The target is RhaS, an HTH-type transcriptional activator from Gammaproteobacteria, represented here by a sequence that may cover just one domain: MSRRTFTRHFHKATGMTVVEWLVSERLRRGRELLETTSLSVETIAEKIGFHTATSFRQHFRHRHQVSPRDWRKTFGETA

The site combines a helical stretch of the target running from Arg28 to Glu35 with its C-terminal region, from Arg63 onward. Charged and polar side chains dominate, alongside the aromatic Trp71 and Phe75.

The binder is an antibody Fv with this starting sequence: VH: EVQLQQSGAELVRPGALVKLSCKASGFDFTSFAIHWVKQRPEQGLELIGWILAYNGRAIYDPKFQDKASITADTSSNTAYLQLSSLTSEDTAVYYCARLSGISLGYWGQGTTLTVSS VL: DIKMTQSPSSMSASLGESVTITCKASRDISKYLSWYQQKPWKSPKTLIYYASNLADGVPSRFSGSGSGQDYSLTISSLESDDTATYYCLQRNSKLATFGSGTKLELK

Backbone model:
Amino acid sequence: MSRRTFTRHFHKATGMTVVEWLVSERLRRGRELLETTSLSVETIAEKIGFHTATSFRQHFRHRHQVSPRDWRKTFGETA
Amino acid sequence: EVQLQQSGAELVRPGALVKLSCKASGFDFTSFAIHWVKQRPEQGLELIGWILAYNGRAIYDPKFQDKASITADTSSNTAYLQLSSLTSEDTAVYYCARLSGISLGYWGQGTTLTVSS
Amino acid sequence: DIKMTQSPSSMSASLGESVTITCKASRDISKYLSWYQQKPWKSPKTLIYYASNLADGVPSRFSGSGSGQDYSLTISSLESDDTATYYCLQRNSKLATFGSGTKLELK
């Protein structure tokens, strides 16, 4: 299967590009770490595969309309 | 356009069980919490709890832990509030709401529940 | 649990006057406070978020202030359309807590 054929089938099956899906999965993991750990936003960005914490913050705010810090404040399981 | 469309008014008898619905559209249902808020006649707003649809985690105000059950169905983008062992104290308007930043920026139209013998 | 004490519970004021509604938190809530307006038979509407930020489409005669435990909403140049009940909401913890509400009527 060619790269172009796979990408087209992936988009048809999921409604998103491979890149969009990867960002979505990284953000999902980031949400979980924000909720369940006290790791810094910088450490979380690195662990989930964002090149920079700035990029993580930008994508997270675009997706959730709130900063990672505020997500943790609102939905965190730990104190 | 963000919308939260709630189910219609309910008239039920004491001791019954009711399930209210809140259908979300115009946003990624799995990226936001849905909150449920109770307002008794001529009373203030009370948070019942909230749910994160992506993992099903629900948190309740202690006053409602034995009264309310909050669930979500990601296939239909719908949150549910189930209320059990209904009494006259449960007569209220029930709202669902979604965060915008740190505030509840989007609200459903409300569902009136009347518990009458 | 964070308790919110909102005052006054009700008030009357004249067109063009300025009024202030207060909410006091039982602990520091670090400006994680929002203000809502609710008109009869309507869902609440956000006025102010993060203590002082005006929500989109809200007239600038509404303003919020405060920090720590003490917060206020000021409505200047009251209009008849401002007849409503006003609520604060804290969200410095997993469970948000509403103030008890302030019913404002115009004379």
């Amino acid at each position: 299967m060619s790269r172009r054929t796979f990408t087209r089938h992936f988009h048809k099956a999921t409604g998103m590009t491979v890149v969009e899906w990867l960002v979505s999965e990284r953000l999902r993991r980031g949400r979980e770490l924000l909720e369940t750990t006290s790791l810094s936003v910088e450490t979380i960005a690195e662990k989930i595969g964002f090149h920079t914490a700035t990029s993580f913050r930008q994508h997270f705010r675009h997706r959730h309309q709130v900063s990672p810090r505020d997500w943790r404040k609102t939905f965190g399981e730990t104190a | 356009e963000v919308q939260l469309q709630q189910s219609g008014a309910e008239l039920v008898r004491p001791g019954a069980l009711v399930k209210l619905s809140c259908k979300a559209s115009g946003f990624d249902f799995t990226s936001f919490a849905i909150h449920w808020v109770k307002q008794r006649p001529e009373q203030g707003l009370e948070l019942i709890g909230w749910i994160l649809a992506y993992n099903g985690r629900a948190i309740y105000d202690p006053k409602f832990q034995d009264k309310a059950s909050i669930t979500a169905d990601t296939s239909s983008n719908t949150a549910y509030l189930q209320l059990s062992s209904l009494t006259s104290e449960d007569t209220a308007v029930y709202y669902c709401a979604r965060l915008s930043g740190i505030s509840l920026g989007y609200w459903g139209q409300g569902t009136t529940l009347t518990v009458s013998s | 649990d964070i308790k919110m004490t909102q005052s006054p519970s009700s008030m009357s004021a004249s067109l063009g006057e300025s009024v202030t509604i207060t909410c006091k938190a039982s602990r520091d809530i670090s400006k994680y406070l929002s203000w809502y307006q609710q008109k009869p038979w309507k869902s609440p509407k956000t006025l102010i978020y993060y203590a002082s930020n005006l929500a989109d489409g809200v007239p600038s005669r509404f303003s919020g202030s405060g920090s720590g435990q003490d917060y206020s909403l000021t409505i200047s140049s009251l209009e008849s359309d401002d007849t409503a009940t006003y609520y604060c909401l804290q969200r410095n913890s997993k469970l948000a807590t509403f103030g008890s509400g302030t019913k404002l009527e115009l004379k």

Binder residues are marked HC (heavy chain) or LC (light chain), and unmarked residues belong to the target. Numbering is sequential along each chain rather than following an antibody scheme. All structures and binding effects described here are computed, not measured.

At the start, CDR-H1 lies against Arg31 and Arg63 to Gln65, while CDR-H2 reaches from the Arg28 helix across to Trp71, Phe75 and Glu77. CDR-H3 meets Gln65, Asp70 and Phe75, and the light chain covers Arg69, Asp70, Lys73 and Thr74. This design is the first lead, and each trial is built on and compared with the current lead.

Trial 1, HC F32Y, is predicted to impair binding severely. HC Phe32 in CDR-H1 packs against His64 and Gln65, whereas the tyrosine variant cannot be placed confidently on the target. The added hydroxyl may lack room or a polar partner, but no reliable structure is available to test this.

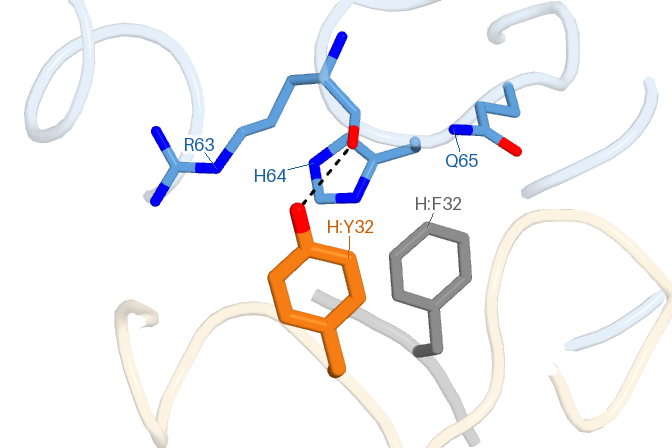
HC F32Y beside Arg63, His64 and Gln65, with the old side chain in gray, the new one in orange and target residues in blue. In every panel, a dashed line is a polar contact in that particular model; a bond that most other predictions lack is treated as absent in the text.

In trial 2, HC S100Q is predicted to improve binding, and the variant becomes the current lead. Serine and glutamine at this CDR-H3 position both only graze Gln65. Glutamine is longer and still polar, but the contacts do not explain the gain.

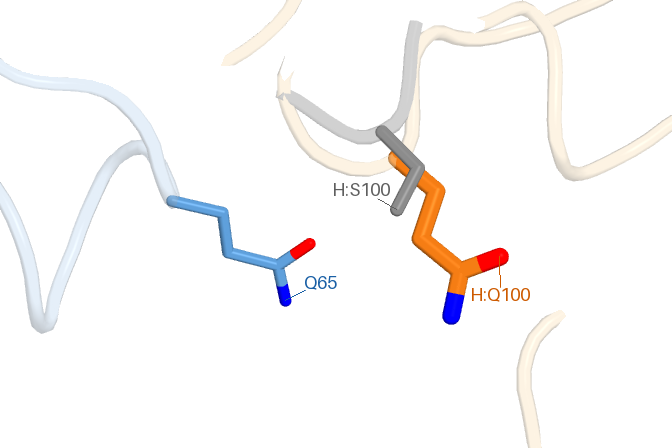
HC S100Q shown with Gln65.

Trial 3 introduces HC A33P/A53P, which is predicted to improve binding and is carried forward. HC Ala33 in CDR-H1 packs on Phe75, and the proline extends this contact to Trp71. LC Arg91 also gains packing against Thr74 and Phe75. HC position 53 in CDR-H2 has no persistent target contact as either residue. Proline rings pair well with aromatic faces and restrict backbone motion, so better packing or stiffer loops could contribute, but neither substitution can be credited alone.

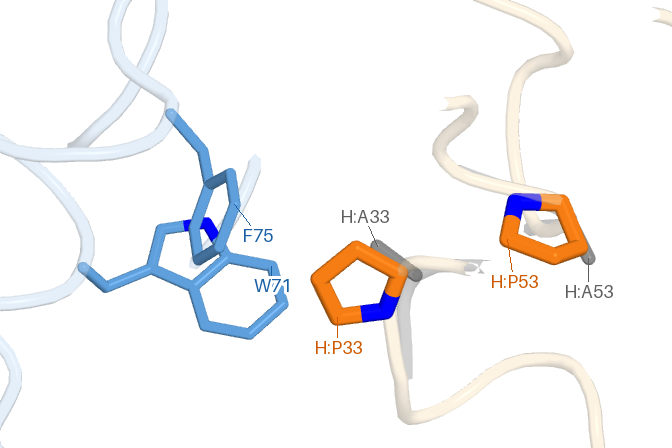
HC A33P/A53P shown with Trp71 and Phe75.

For trial 4, LC N92E, the prediction is strongly impaired binding. LC Asn92 in CDR-L3 packs on Lys73 and hydrogen-bonds to it. Glutamate keeps the packing and forms a salt bridge, while LC Arg91 loses contact with Phe75. The new ion pair may not repay the cost of stripping water from a carboxylate.

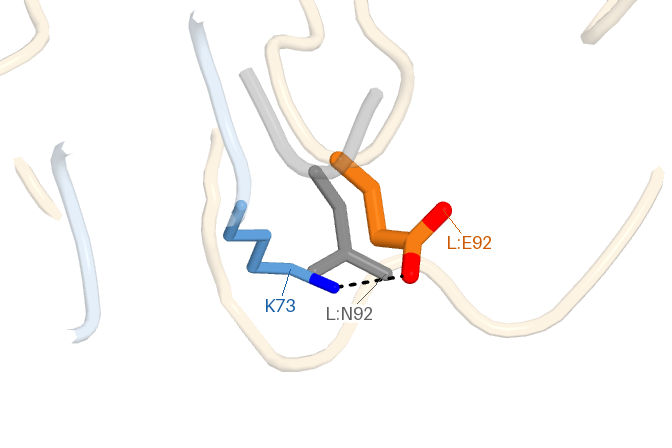
LC N92E shown with Lys73.

HC L99M, in trial 5, is predicted to improve binding and joins the current lead. Both leucine and methionine pack against Phe75 from CDR-H3. Since the partner is unchanged, one plausible explanation is that the flexible, unbranched methionine fits the aromatic ring more comfortably.

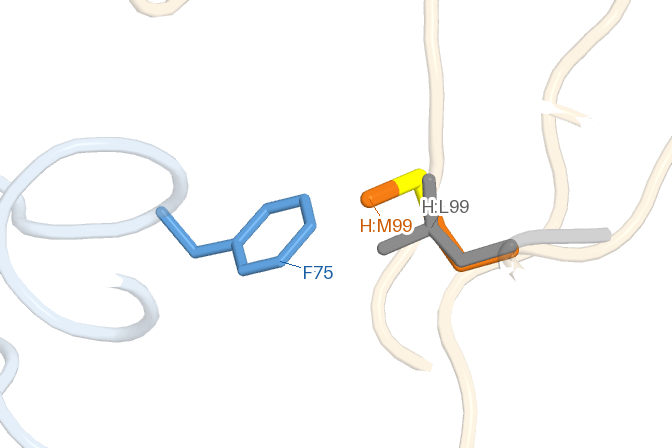
HC L99M shown with Phe75.

Trial 6 tests HC N55Y, which is predicted to impair binding sharply. In the current lead, HC Asn55 in CDR-H2 hydrogen-bonds to Glu35. With tyrosine, the model finds no dependable binding arrangement, perhaps because the large ring cannot fit where a compact amide reaches the carboxylate.

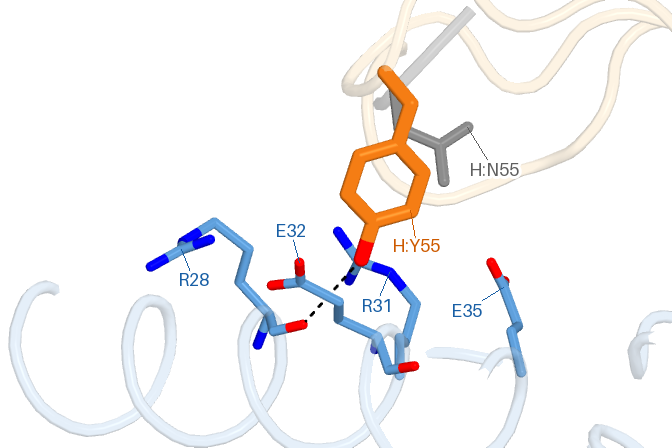
HC N55Y shown with Arg28, Arg31, Glu32 and Glu35.

In trial 7, HC R57H is predicted to impair binding greatly. HC Arg57 in CDR-H2 forms salt bridges with Glu35 and Glu77, packs on Glu77 and hydrogen-bonds to the Phe75 backbone. Histidine, shorter and mostly uncharged, holds no stable contact. HC Thr30 also loses its bond to Arg31, and HC Tyr54 loses its packing on Arg28 and its bond to the Glu32 backbone. The arginine therefore seems to help seat the neighboring residues as well.

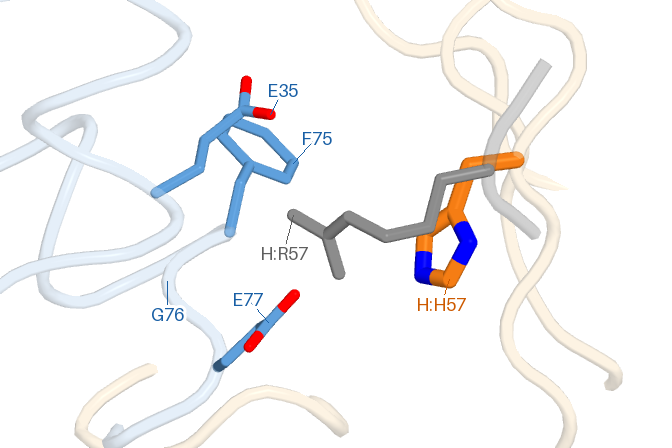
HC R57H shown with Glu35, Phe75, Gly76 and Glu77.

Trial 8 combines HC L52F/G101E and is predicted to impair binding substantially. HC Leu52 in CDR-H2 packs on Trp71 and Phe75, while HC Gly101 in CDR-H3 now only brushes Gln65 and Val66. The variant's position on the target is uncertain. Phenylalanine might crowd the aromatic patch, or glutamate might bring an unfavorable charge, and the trial cannot separate these possibilities.

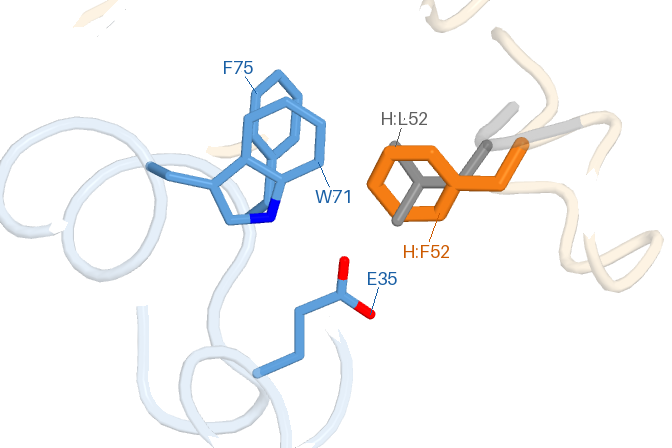
HC L52F shown with Glu35, Trp71 and Phe75.

With LC S93T in trial 9, predicted binding is essentially unchanged, and the current lead stands. Both side chains make only marginal contact with Thr74, so the extra methyl group at this CDR-L3 position probably has little to engage.

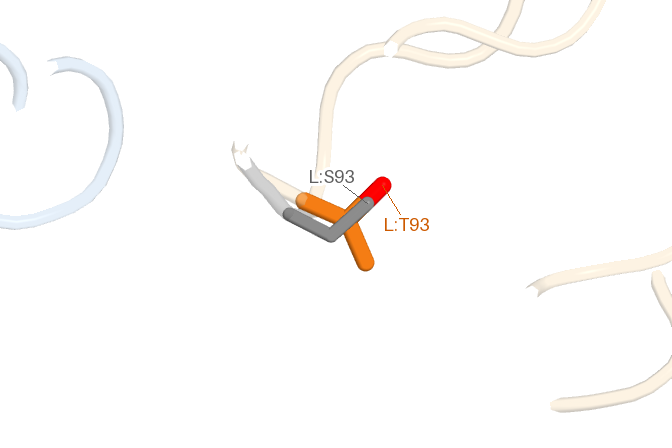
LC S93T, with no target residue near enough to be drawn.

Trial 10, HC G101Y, is predicted to have little effect on binding and is not retained. Where glycine skims Gln65 and Val66, tyrosine packs on Gln65 and makes a backbone-to-backbone hydrogen bond with it. HC Ile102 also gains packing on Val66. The position evidently has room for a large side chain, although the added contacts bring no net benefit.

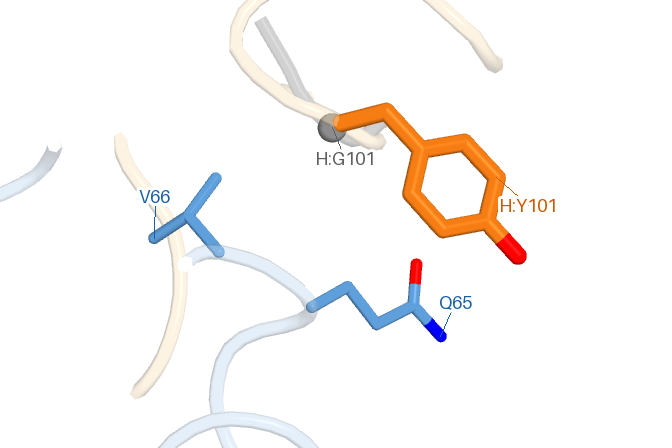
HC G101Y shown with Gln65 and Val66.

In trial 11, LC R91H leaves predicted binding about the same, so arginine stays. LC Arg91 in CDR-L3 packs on Thr74, which histidine scarcely reaches, and HC Met99 loses its packing on Phe75. The contacts do not show why these losses are tolerated.

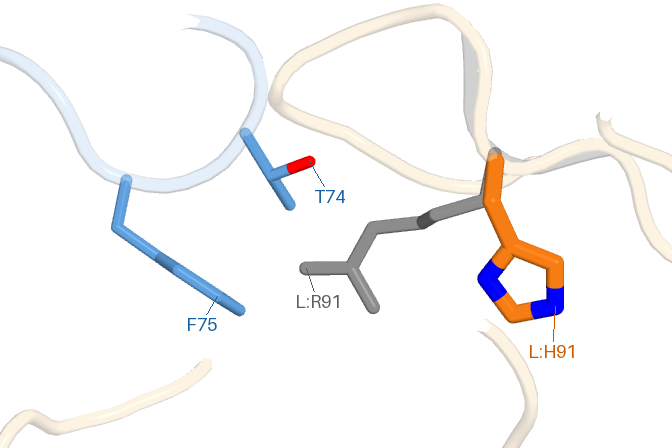
LC R91H shown with Thr74 and Phe75.

Trial 12, HC Y54Q/LC R91T, is predicted to impair binding markedly. HC Tyr54 in CDR-H2 lies along Arg28, Arg31, Glu32 and Glu35, hydrogen-bonding to Glu35 and the Glu32 backbone. Glutamine only packs on Arg28 and bonds to Arg31, while LC Thr91 hardly contacts Thr74. Glu35 also loses its links to HC Asn55 and HC Arg57. New packing by HC His35 on Phe75, HC Ile102 on Asp70 and LC Lys94 on Gly76 does not compensate. The tolerance of LC R91H makes loss of the tyrosine the likelier cause, though threonine is not tested alone.

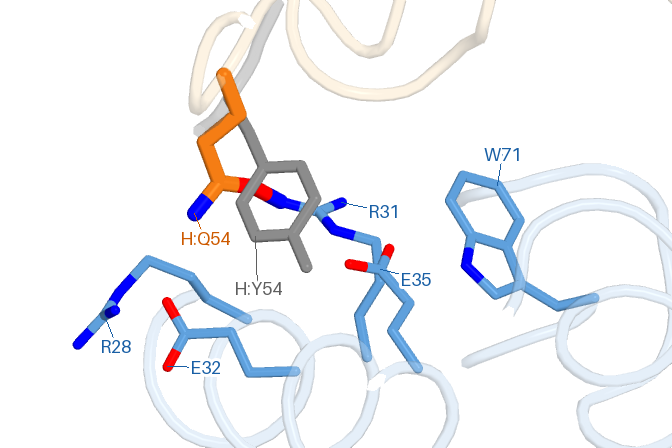
HC Y54Q shown with Arg28, Arg31, Glu32, Glu35 and Trp71.

For HC Y54D/I102N, in trial 13, the model predicts heavily impaired binding. Aspartate trades the broad contact of HC Tyr54 for a salt bridge with Arg31, and HC Arg57 loses its salt bridge with Glu35. In CDR-H3, asparagine hydrogen-bonds to Asp70, where HC Ile102 only lightly touches Val66 and Asp70. A short acid probably covers the helix poorly and may repel its glutamates, but either substitution could contribute.

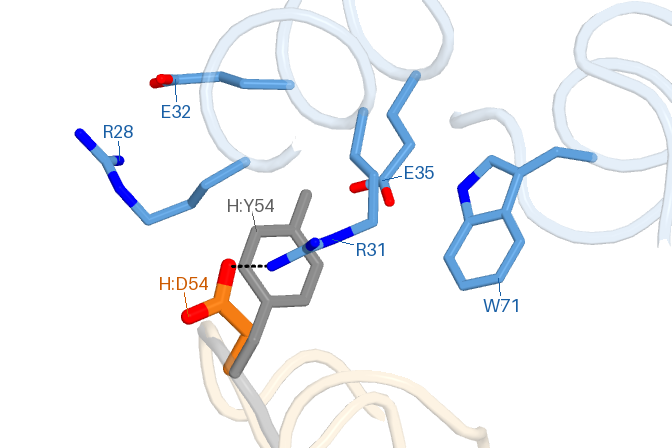
HC Y54D shown with Arg28, Arg31, Glu32, Glu35 and Trp71.

Trial 14 makes HC R57Y, which is predicted to impair binding severely. The arginine's links to Glu35, Glu77 and the Phe75 backbone give way to a complex that cannot be modelled with confidence. Together with the histidine result, this suggests that a ring cannot replace a long, positive side chain between these glutamates.

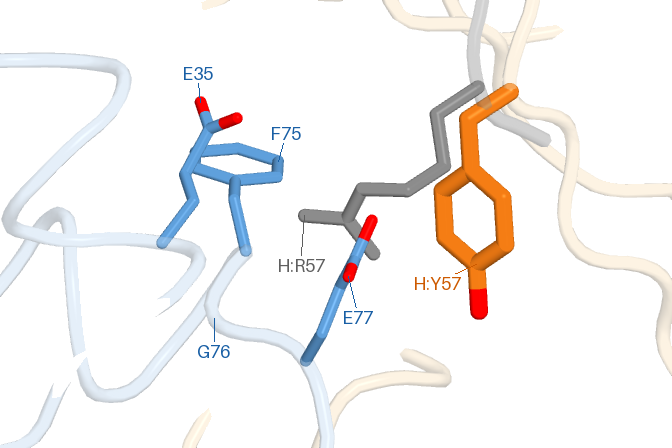
HC R57Y shown with Glu35, Phe75, Gly76 and Glu77.

HC S31E, in trial 15, is predicted to impair binding by a wide margin. HC Ser31 in CDR-H1 hydrogen-bonds to His64 through its backbone. Glutamate instead packs on Arg31 and His64 and forms a salt bridge with Arg63. Meanwhile, HC Thr30 loses its bond to Arg31, HC Phe32 its packing on Gln65, and HC Leu52 its packing on Trp71. Accommodating the longer side chain may shift the loop off its original seat.

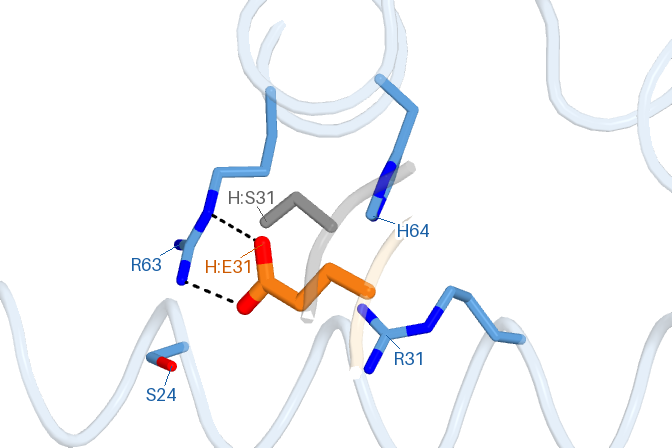
HC S31E shown with Ser24, Arg31, Arg63 and His64.

In trial 16, LC Y32V is predicted to impair binding strongly. LC Tyr32 in CDR-L1 hydrogen-bonds to Asp70 and packs against Asp70 and Lys73. The valine variant yields no reliable placement, possibly because valine has neither the reach of the ring nor its hydroxyl.

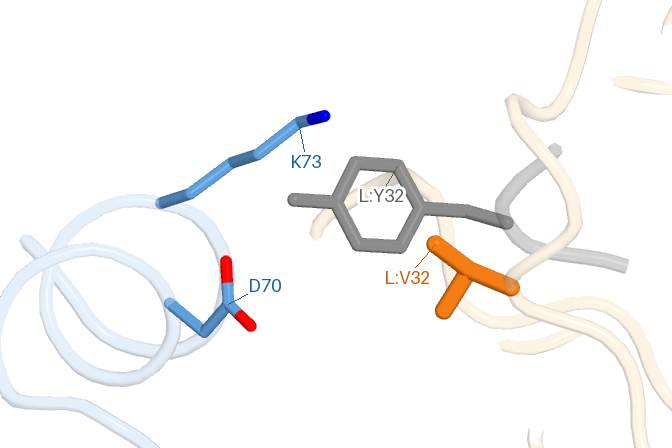
LC Y32V shown with Asp70 and Lys73.

Trial 17, HC Y54W/R98Y, is predicted to impair binding greatly. Tryptophan keeps the tyrosine's packing on Arg31 and Glu35 and still bonds to Glu35, but exchanges Arg28 and Glu32 for Trp71. In CDR-H3, the hydrogen bond from HC Arg98 to Gln65 dwindles to a glancing contact with tyrosine. HC Asp28 gains a salt bridge with Arg63, yet HC Phe32, HC Leu52 and HC Asn55 lose contact with Gln65, Trp71 and Glu35, respectively. The larger ring may displace its neighbors, although its effect cannot be separated from that of HC R98Y.

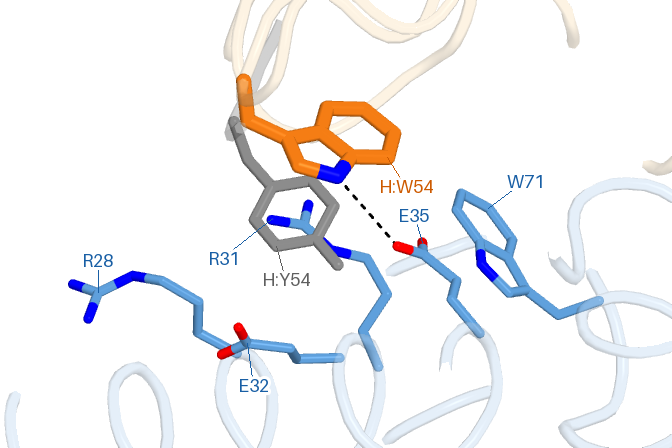
HC Y54W shown with Arg28, Arg31, Glu32, Glu35 and Trp71.

The best design overall is the lead from trial 5, carrying HC A33P/A53P/L99M/S100Q and an unchanged light chain. It is predicted to improve binding greatly over the start, and its interface is modelled with confidence. Its sequence is: VH: EVQLQQSGAELVRPGALVKLSCKASGFDFTSFPIHWVKQRPEQGLELIGWILPYNGRAIYDPKFQDKASITADTSSNTAYLQLSSLTSEDTAVYYCARMQGISLGYWGQGTTLTVSS VL: DIKMTQSPSSMSASLGESVTITCKASRDISKYLSWYQQKPWKSPKTLIYYASNLADGVPSRFSGSGSGQDYSLTISSLESDDTATYYCLQRNSKLATFGSGTKLELK

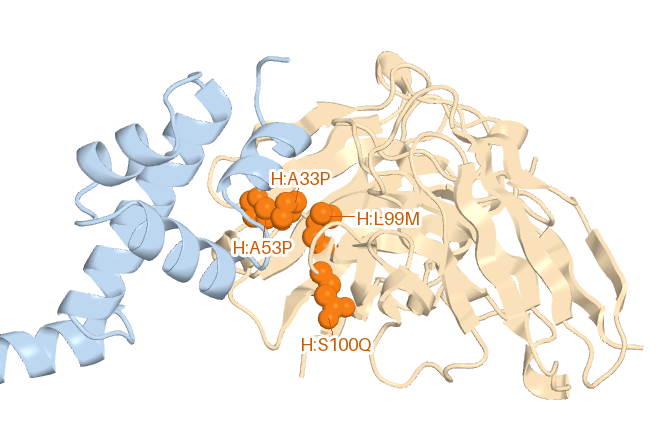
The final complex, with the target in pale blue, the binder in pale orange and side chains that differ from the start as orange spheres.

The predictions favor close, nonpolar packing on Trp71 and Phe75, supplied by HC Pro33, HC Trp50, HC Leu52 and HC Met99. They also favor HC Gln100 and tolerate HC Pro53 alongside HC Pro33, although neither position 100 nor 53 makes firm contact. Around Glu35, they favor a long cation at HC 57 that also reaches Glu77, a compact hydrogen-bonding residue at HC 55, and tyrosine at HC 54, with the caveat that this tyrosine is never replaced alone.

Near His64 and Gln65, the preferred pattern is a small residue at HC 31 and phenylalanine at HC 32, with HC Arg98 bonding to Gln65. Asp70 and Lys73 are best served by LC Tyr32 and the neutral amide of LC Asn92, and LC Lys94 bonds to the backbone of the target's tail. HC 101, LC 91 and LC 93 each accept a substitution without gain. The predictions argue against rings at HC 55 or 57, a hydroxyl on HC Phe32, shrinking LC Tyr32, and glutamate at HC 31 or LC 92, where even a new salt bridge accompanies weaker predicted binding.